# A nanobody against a leucine-rich patch on a helix-turn-helix protein

A lone aspartate stands among leucines on one face of the target, an HTH cro/C1-type domain-containing protein. The binder is a 124-residue nanobody, and each design adds substitutions to the best design so far. All structures and outcomes here are computed, so a gain or loss of affinity is a prediction and not a measurement.

Target sequence: MSERLANSLKDERARLNLTQADLATLVGVSRKTINTVENEVFVPSALLALKLAAALGKPVEAVFRVEYG

Starting nanobody: DVQLVESGGGLVQPGGSLRLSCAASGRTSSLYAMGWFRQAPGKEREFIGAIYLKIGKPYYAVSEKGRFTISRDNSKNTLYLQMNSLRPEDTAVYYCAAQLPLSRLDREESYDYWGQGTLVTVSS

Here is the predicted structure of the unmutated complex.
């Protein structure tokens, strides 16, 4: 049974009219980093996850969740 | 500390336009976002819109579309609210607010600094 870190980044940034590049600027990473986190290619650090949630105005558990296959 | 001073309010006829300004001074380099709220007589304070200062892209309240435009100058120390096609229902005190830590733009409790407000009256 595999685990993964699911997220709502795409929906949450669309709600705020933010591109991946915009969100990257807000949290101080590259657009590619946002893209790979959003598509579950890269598991972010706790620090990055907290910064992303704050930029989106949500608690971290509202943006990221652990899912099991 | 940060001080916010609104200006540009006044009396305008229905259908008219006003441009409000909010000058930020003091320790402004740490500010994350700036926004506009308003409070009509007898009503709760209402979010209009805001800008993340690093990207300069405005975000507007769902209810507020088409008539109001938020912008800022290149220095990023002055926020503007252009209000067009004004109606008597737009009569309110308009407040500028600034957000120090990263947080939600549409919640008044997320803003750490507030101006004194500028009155806009839309009347014949």
């Amino acid at each position: 049974m595999s685990e993964r870190l699911a997220n709502s980044l795409k929906d949450e940034r669309a709600r705020l009219n933010l591109t991946q590049a915009d969100l990257a600027t807000l949290v101080g990473v590259s657009r590619k980093t946002i893209n790979t986190v959003e598509n579950e290619v890269f598991v972010p650090s706790a620090l990055l996850a907290l910064k992303l949630a704050a930029a989106l105005g949500k608690p971290v558990e509202a943006v990221f969740r652990v899912e099991y296959g | 500390d940060v001080q916010l001073v609104e200006s540009g309010g006044g009396l305008v006829q229905p259908g008219g336009s006003l441009r409000l300004s909010c000058a930020a001074s003091g320790r402004t380099s740490s500010l994350y976002a700036m926004g506009w709220f308003r409070q009509a007589p007898g009503k709760e304070r209402e979010f209009i819109g805001a800008i993340y200062l690093k990207i300069g892209k405005p975000y507007y309240a769902v209810s507020e579309k088409g008539r109001f435009t938020i912008s800022r100058d290149n220095s990023k120390n002055t926020l503007y609210l252009q209000m067009n096609s004004l109606r008597p229902e737009d009569t309110a005190v308009y407040y500028c607010a600034a957000q120090l830590p990263l947080s939600r733009l549409d919640r008044e409790e997320s803003y750490d600094y507030w101006g004194q407000g500028t009155l806009v009256t839309v009347s014949s």

Numbering runs sequentially along each chain and follows no antibody scheme. The starting nanobody has no reliably modelled position on the target.

## The three binding loops

With S103V, in CDR3, predicted binding stays about where it was. The valine only grazes target A54, and the starting design is kept.

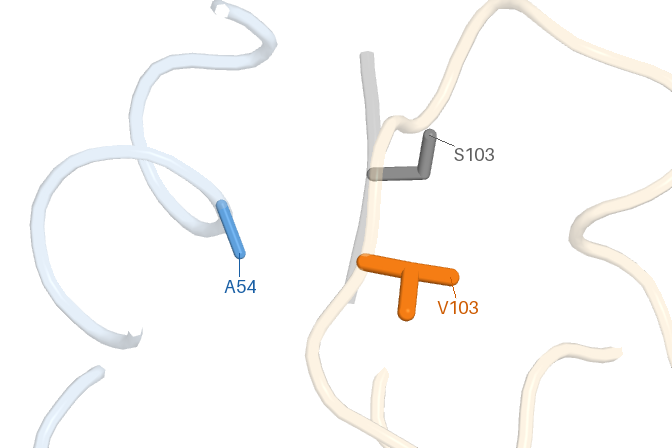
S103V beside target A54, with the old side chain gray, the new one orange and the target residue blue. Here and below, any dashes link polar atoms that lie close in one sampled model; the description keeps to bonds found in a majority of the models.

Modelling suggests that upon Y52K/K54I/Y59F, all in CDR2, the binder loses affinity. Neither this design nor the start docks convincingly, so there are no contacts to explain the loss.

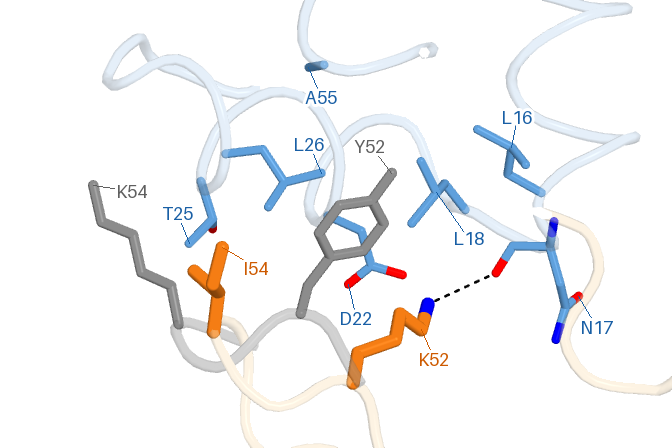
Y52K and K54I near target L18, D22, L26 and A55.

After A33I, in CDR1, the predicted affinity is higher, and this becomes the best design so far. The nanobody now takes a defined position, yet I33 makes no lasting contact with the target. The larger side chain may act indirectly, perhaps by supporting the neighbouring loops.

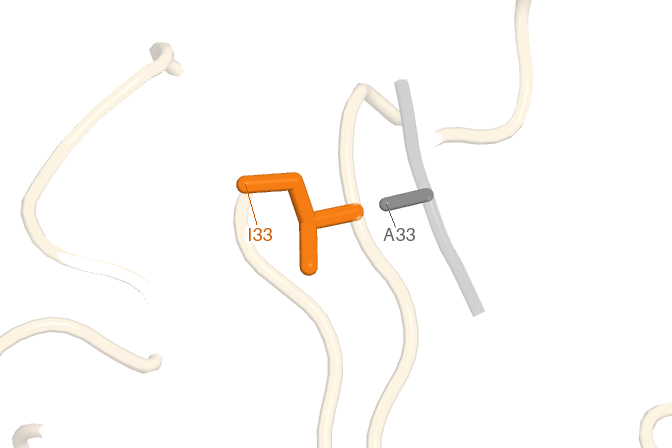
A33I, with no target residue close enough to draw.

Next comes S103G, which diminishes computed binding. The serine only brushes target A54 and G57, but with glycine the whole placement becomes uncertain. Since so little contact is at stake, extra flexibility in CDR3 is a plausible cause.

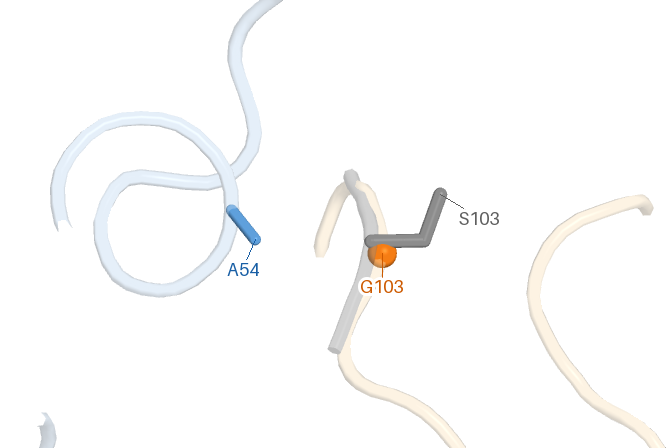
S103G beside target A54.

## CDR2 and the surface around target D22 and L26

The K54L/I55L/K57R design's predicted grip is far looser. Beforehand, binder K54 rests on target L26, and I55 lies across the helix at D22, T25 and L26. Binder K57 packs against target D22, forms a salt bridge with it and hydrogen-bonds to the backbone of N17. No clear binding mode survives. Two substitutions are conservative, which hints that shape matters, though K54L could also be responsible.

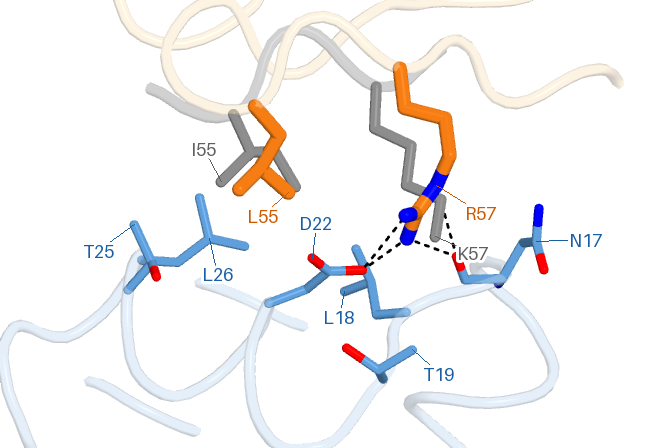
I55L and K57R with target N17, D22, T25 and L26.

With Y52I alone, predicted binding goes down. The tyrosine lies against target L18 and L26 and hydrogen-bonds to the backbone of A55, whereas the isoleucine design cannot be placed reliably. Isoleucine has neither ring nor hydroxyl, so hydrophobicity alone appears insufficient here.

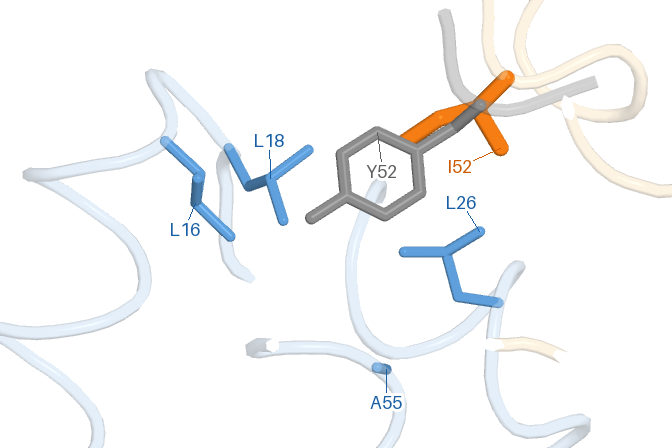
Y52I among target L16, L18, L26 and A55.

Upon Y52K/Y59P/S103A, the modelled binder loses a great deal of affinity. The contacts of Y52, the packing of Y59 on target L16 and the light touch of S103 give way to an undefined interface. Lysine would bring charge among leucines and proline could distort the backbone, but their effects cannot be separated.

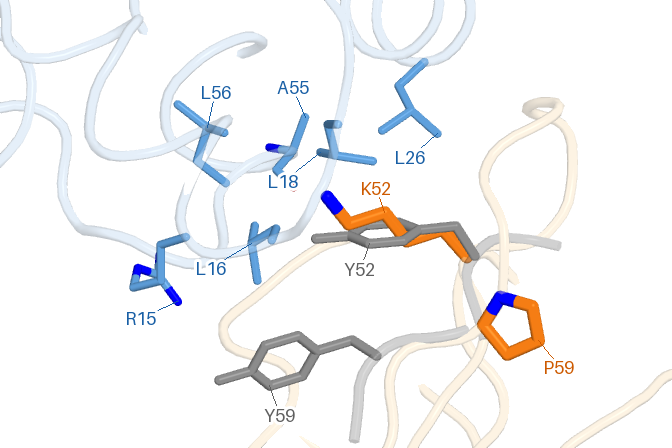
Y52K and Y59P laid onto the earlier design's pose, near target L16, L18, L26 and A55.

After I33A/Y52I/S110N, the expected affinity is lower. Neither I33 nor S110 holds the target steadily beforehand, and afterwards the docking is uncertain. The design undoes one helpful substitution and repeats a harmful one, so it says little about S110N.

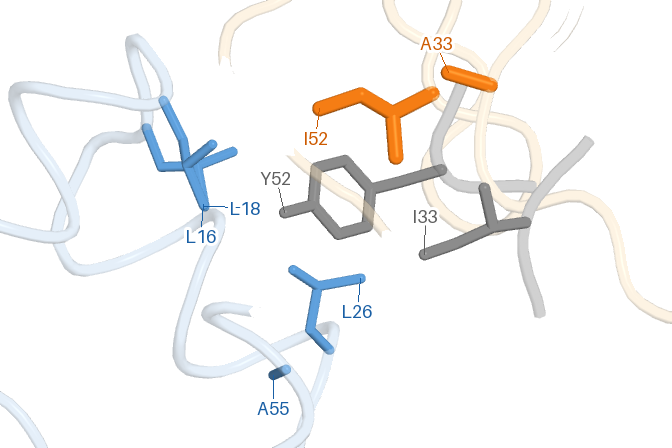
Y52I and I33A, with target L16, L18, L26 and A55.

The combination Y52R/I55L/L105I greatly diminishes predicted binding. It alters both CDR2 residues that share target L26 with K54, along with L105, which leans on target L16, and leaves no dependable pose. Arginine probably suits the leucine surface poorly, although the two isomer swaps may contribute.

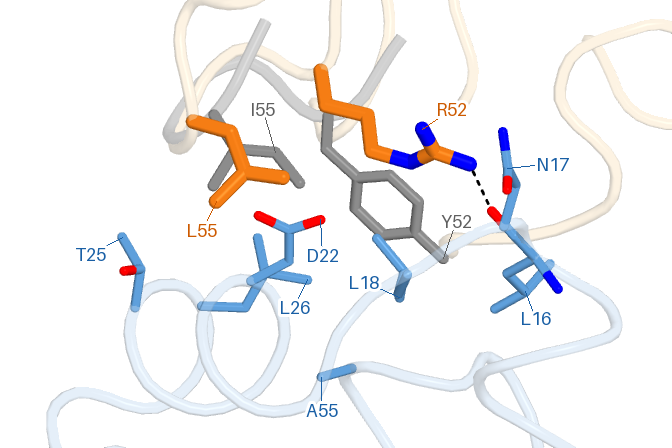
Y52R and I55L facing target L18, D22, T25, L26 and A55.

## CDR3 and the turn at target G57

The Y32S/Y59L/L105F design's modelled grip is far tighter, and all three substitutions are carried forward. Where L105 reached only target L16, F105 packs against L16, L56 and G57. Meanwhile L59 only skims the L16 that Y59 packed on, binder L102 loses its packing on target A54, and position 32 has no steady contact before or after. The broader phenyl ring is the likeliest source of the gain, but it is not tested alone.

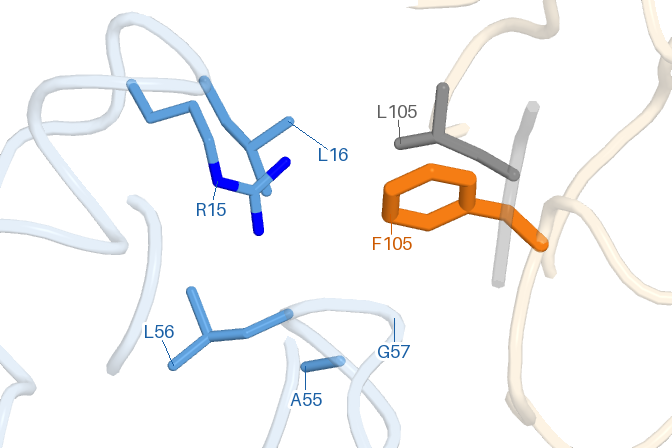
L105F with target L16, A55, L56 and G57.

With I55Y/S103W/R104V, predicted binding falls steeply. Binder I55 had covered target D22, T25 and L26, S103 had grazed A54, and R104 had lain along G57 and K58. Now the nanobody finds no settled position. Two large aromatics may crowd the interface, and valine lacks arginine's reach.

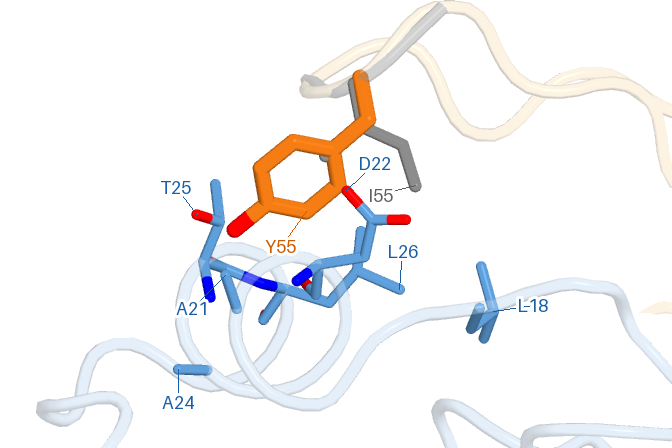
I55Y laid onto the earlier design's pose, near target D22, T25 and L26.

Modelling suggests that upon S29F/S103M/E108T the binder gains affinity, making this the best design so far. Like the serine before it, M103 just brushes target A54, and positions 29 and 108 make no persistent contact in either form. The contacts do not explain this gain.

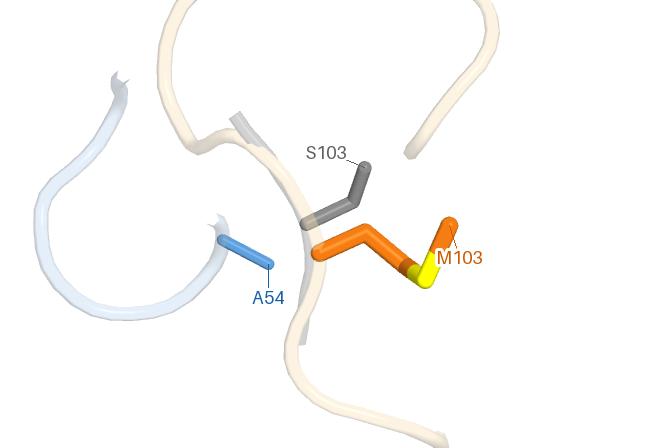
S103M beside target A54.

## Where CDR2 and CDR3 flank target A55

After Y52K/R104Q/F105L, the computed affinity is far lower. The design removes the ring on target L18 and L26, the ring on L16, L56 and G57, and the arginine on G57 and K58. No trustworthy pose remains, plausibly because both loops lose packing at once.

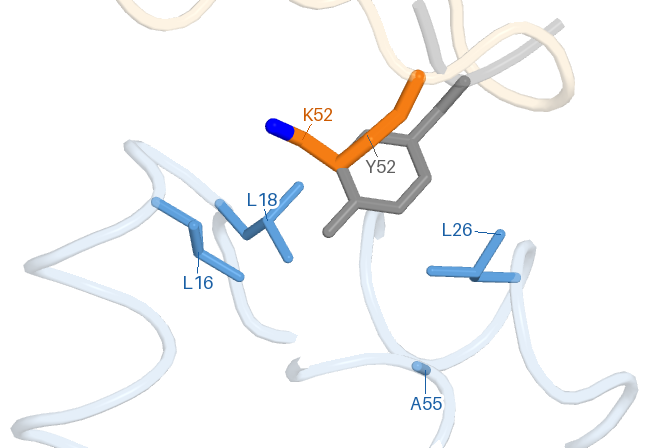
Y52K among target L16, L18, L26 and A55.

At the same positions, Y52V/R104E/F105T sharply diminishes predicted binding. The same contacts are at stake, and again the complex is poorly defined. Small branched side chains probably cannot cover the leucines as the rings do, and the charge reversal at 104 cannot be judged separately.

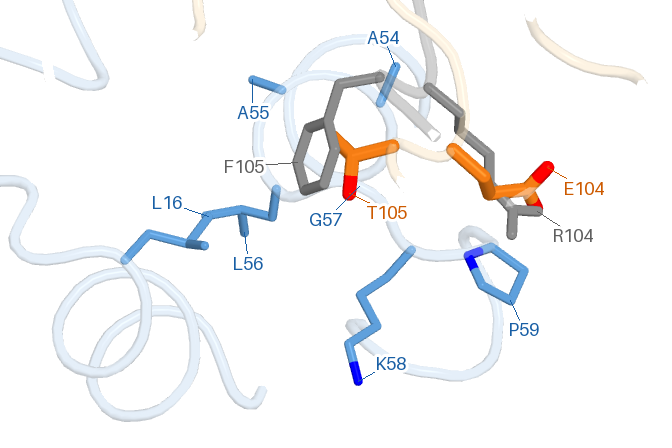
R104E and F105T with target L16, L56, G57 and K58.

The Y52N/L102G/F105Y design's predicted grip is far looser. This one still docks, so the changes can be traced. Binder N52 keeps target L26 but loses L18 and the hydrogen bond to A55, G102 gives up the leucine's packing on L26 and A55, and R104 slips off K58.

There are gains too: Y105 keeps the phenylalanine's contacts and adds target A55 and a hydrogen bond to the L56 backbone, while binder L59 packs on L16 and L18, and M103 on K51. The losses around target L26 seem to outweigh all of these, though a cost from F105Y is not excluded.

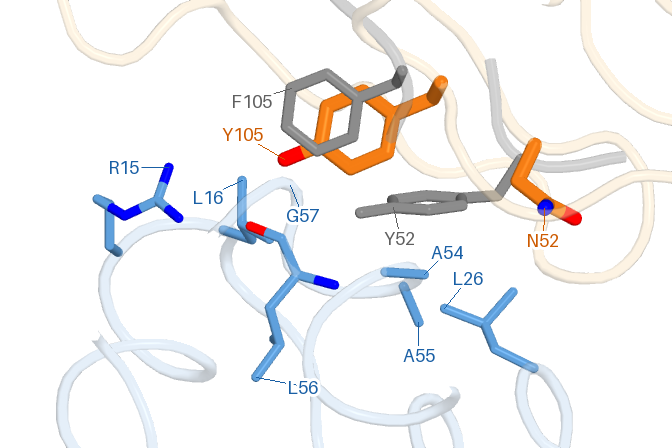
F105Y and Y52N with target L16, L26, A55, L56 and G57.

With Y52V alone, predicted binding drops a long way. The tyrosine's packing on target L18 and L26 and its bond to A55 give way to an uncertain placement. As with isoleucine, a branched aliphatic side chain seems unable to do both jobs, even with F105 in place.

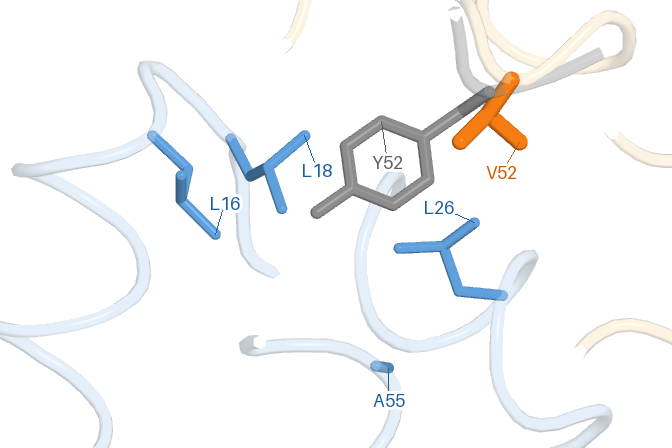
Y52V among target L16, L18, L26 and A55.

## The target helix at T25 and the loop at K58

Upon K54D/I55H/R104Q, the modelled binder loses much of its affinity. In the best design so far, K54 only grazes target T25, whereas I55 sits on the helix and R104 on G57 and K58. The new design has no clear pose. Lost packing may be the reason, or an aspartate may be unwelcome near target D22.

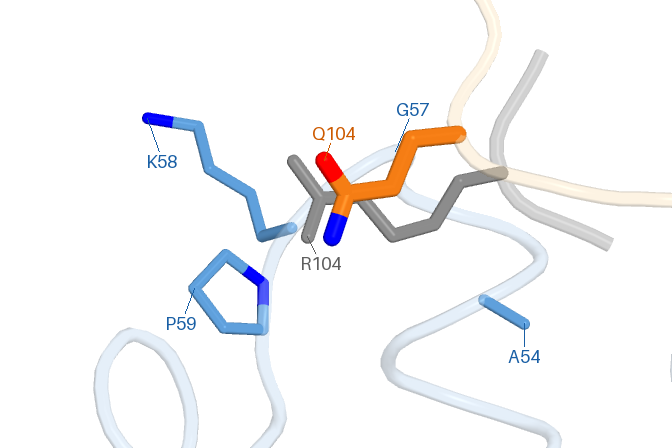
R104Q with target A54, G57, K58 and P59.

After Y52F/I55T/R104M, the predicted affinity is far lower, although most contacts persist. F52 still lies on target L18 and L26 but cannot hydrogen-bond to A55. T55 meets the same helix residues as isoleucine, and M104 retains G57 and K58 and adds P59. Binder K57 gains target L18, while L102 loses L26. The missing hydroxyl, the more polar residue at 55 and the lost charge at 104 are all candidate causes.

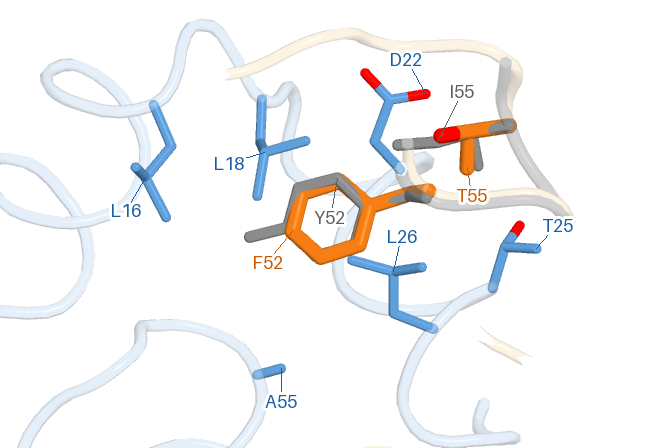
I55T and Y52F with target L18, D22, T25, L26 and A55.

## The whole interface

The best design overall carries S29F/Y32S/A33I/Y59L/S103M/L105F/E108T. Its interface is confidently modelled, and its predicted binding is far better than that of the start.

Final nanobody: DVQLVESGGGLVQPGGSLRLSCAASGRTFSLSIMGWFRQAPGKEREFIGAIYLKIGKPLYAVSEKGRFTISRDNSKNTLYLQMNSLRPEDTAVYYCAAQLPLMRFDRTESYDYWGQGTLVTVSS

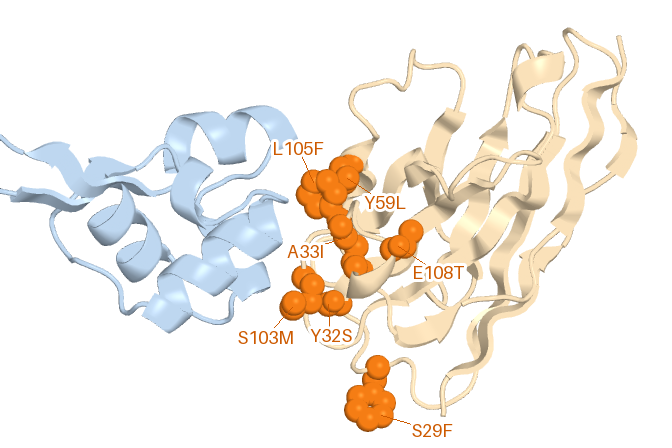
The final complex, with the target pale blue, the binder pale orange and side chains that differ from the start as orange spheres.

The predictions favor two aromatic rings over the target's leucines. Tyrosine at binder position 52 is the best supported, covering L18 and L26 while bonding to the A55 backbone. Phenylalanine at 105 spans L16, L56 and G57. Around them, the favored design has isoleucine at 55 on the helix, leucine at 102 on target L26 and A55, lysine at 57 pairing with D22 and bonding to N17, and a long arginine at 104 along G57 and K58. Apart from Y52, these preferences rest on grouped substitutions.

The models also favor keeping I33, although it makes no steady contact. They argue against charged or aliphatic replacements for Y52, against glycine in CDR3 at 103 and possibly 102, and against assuming that a conservative swap is harmless because it touches the same target residues.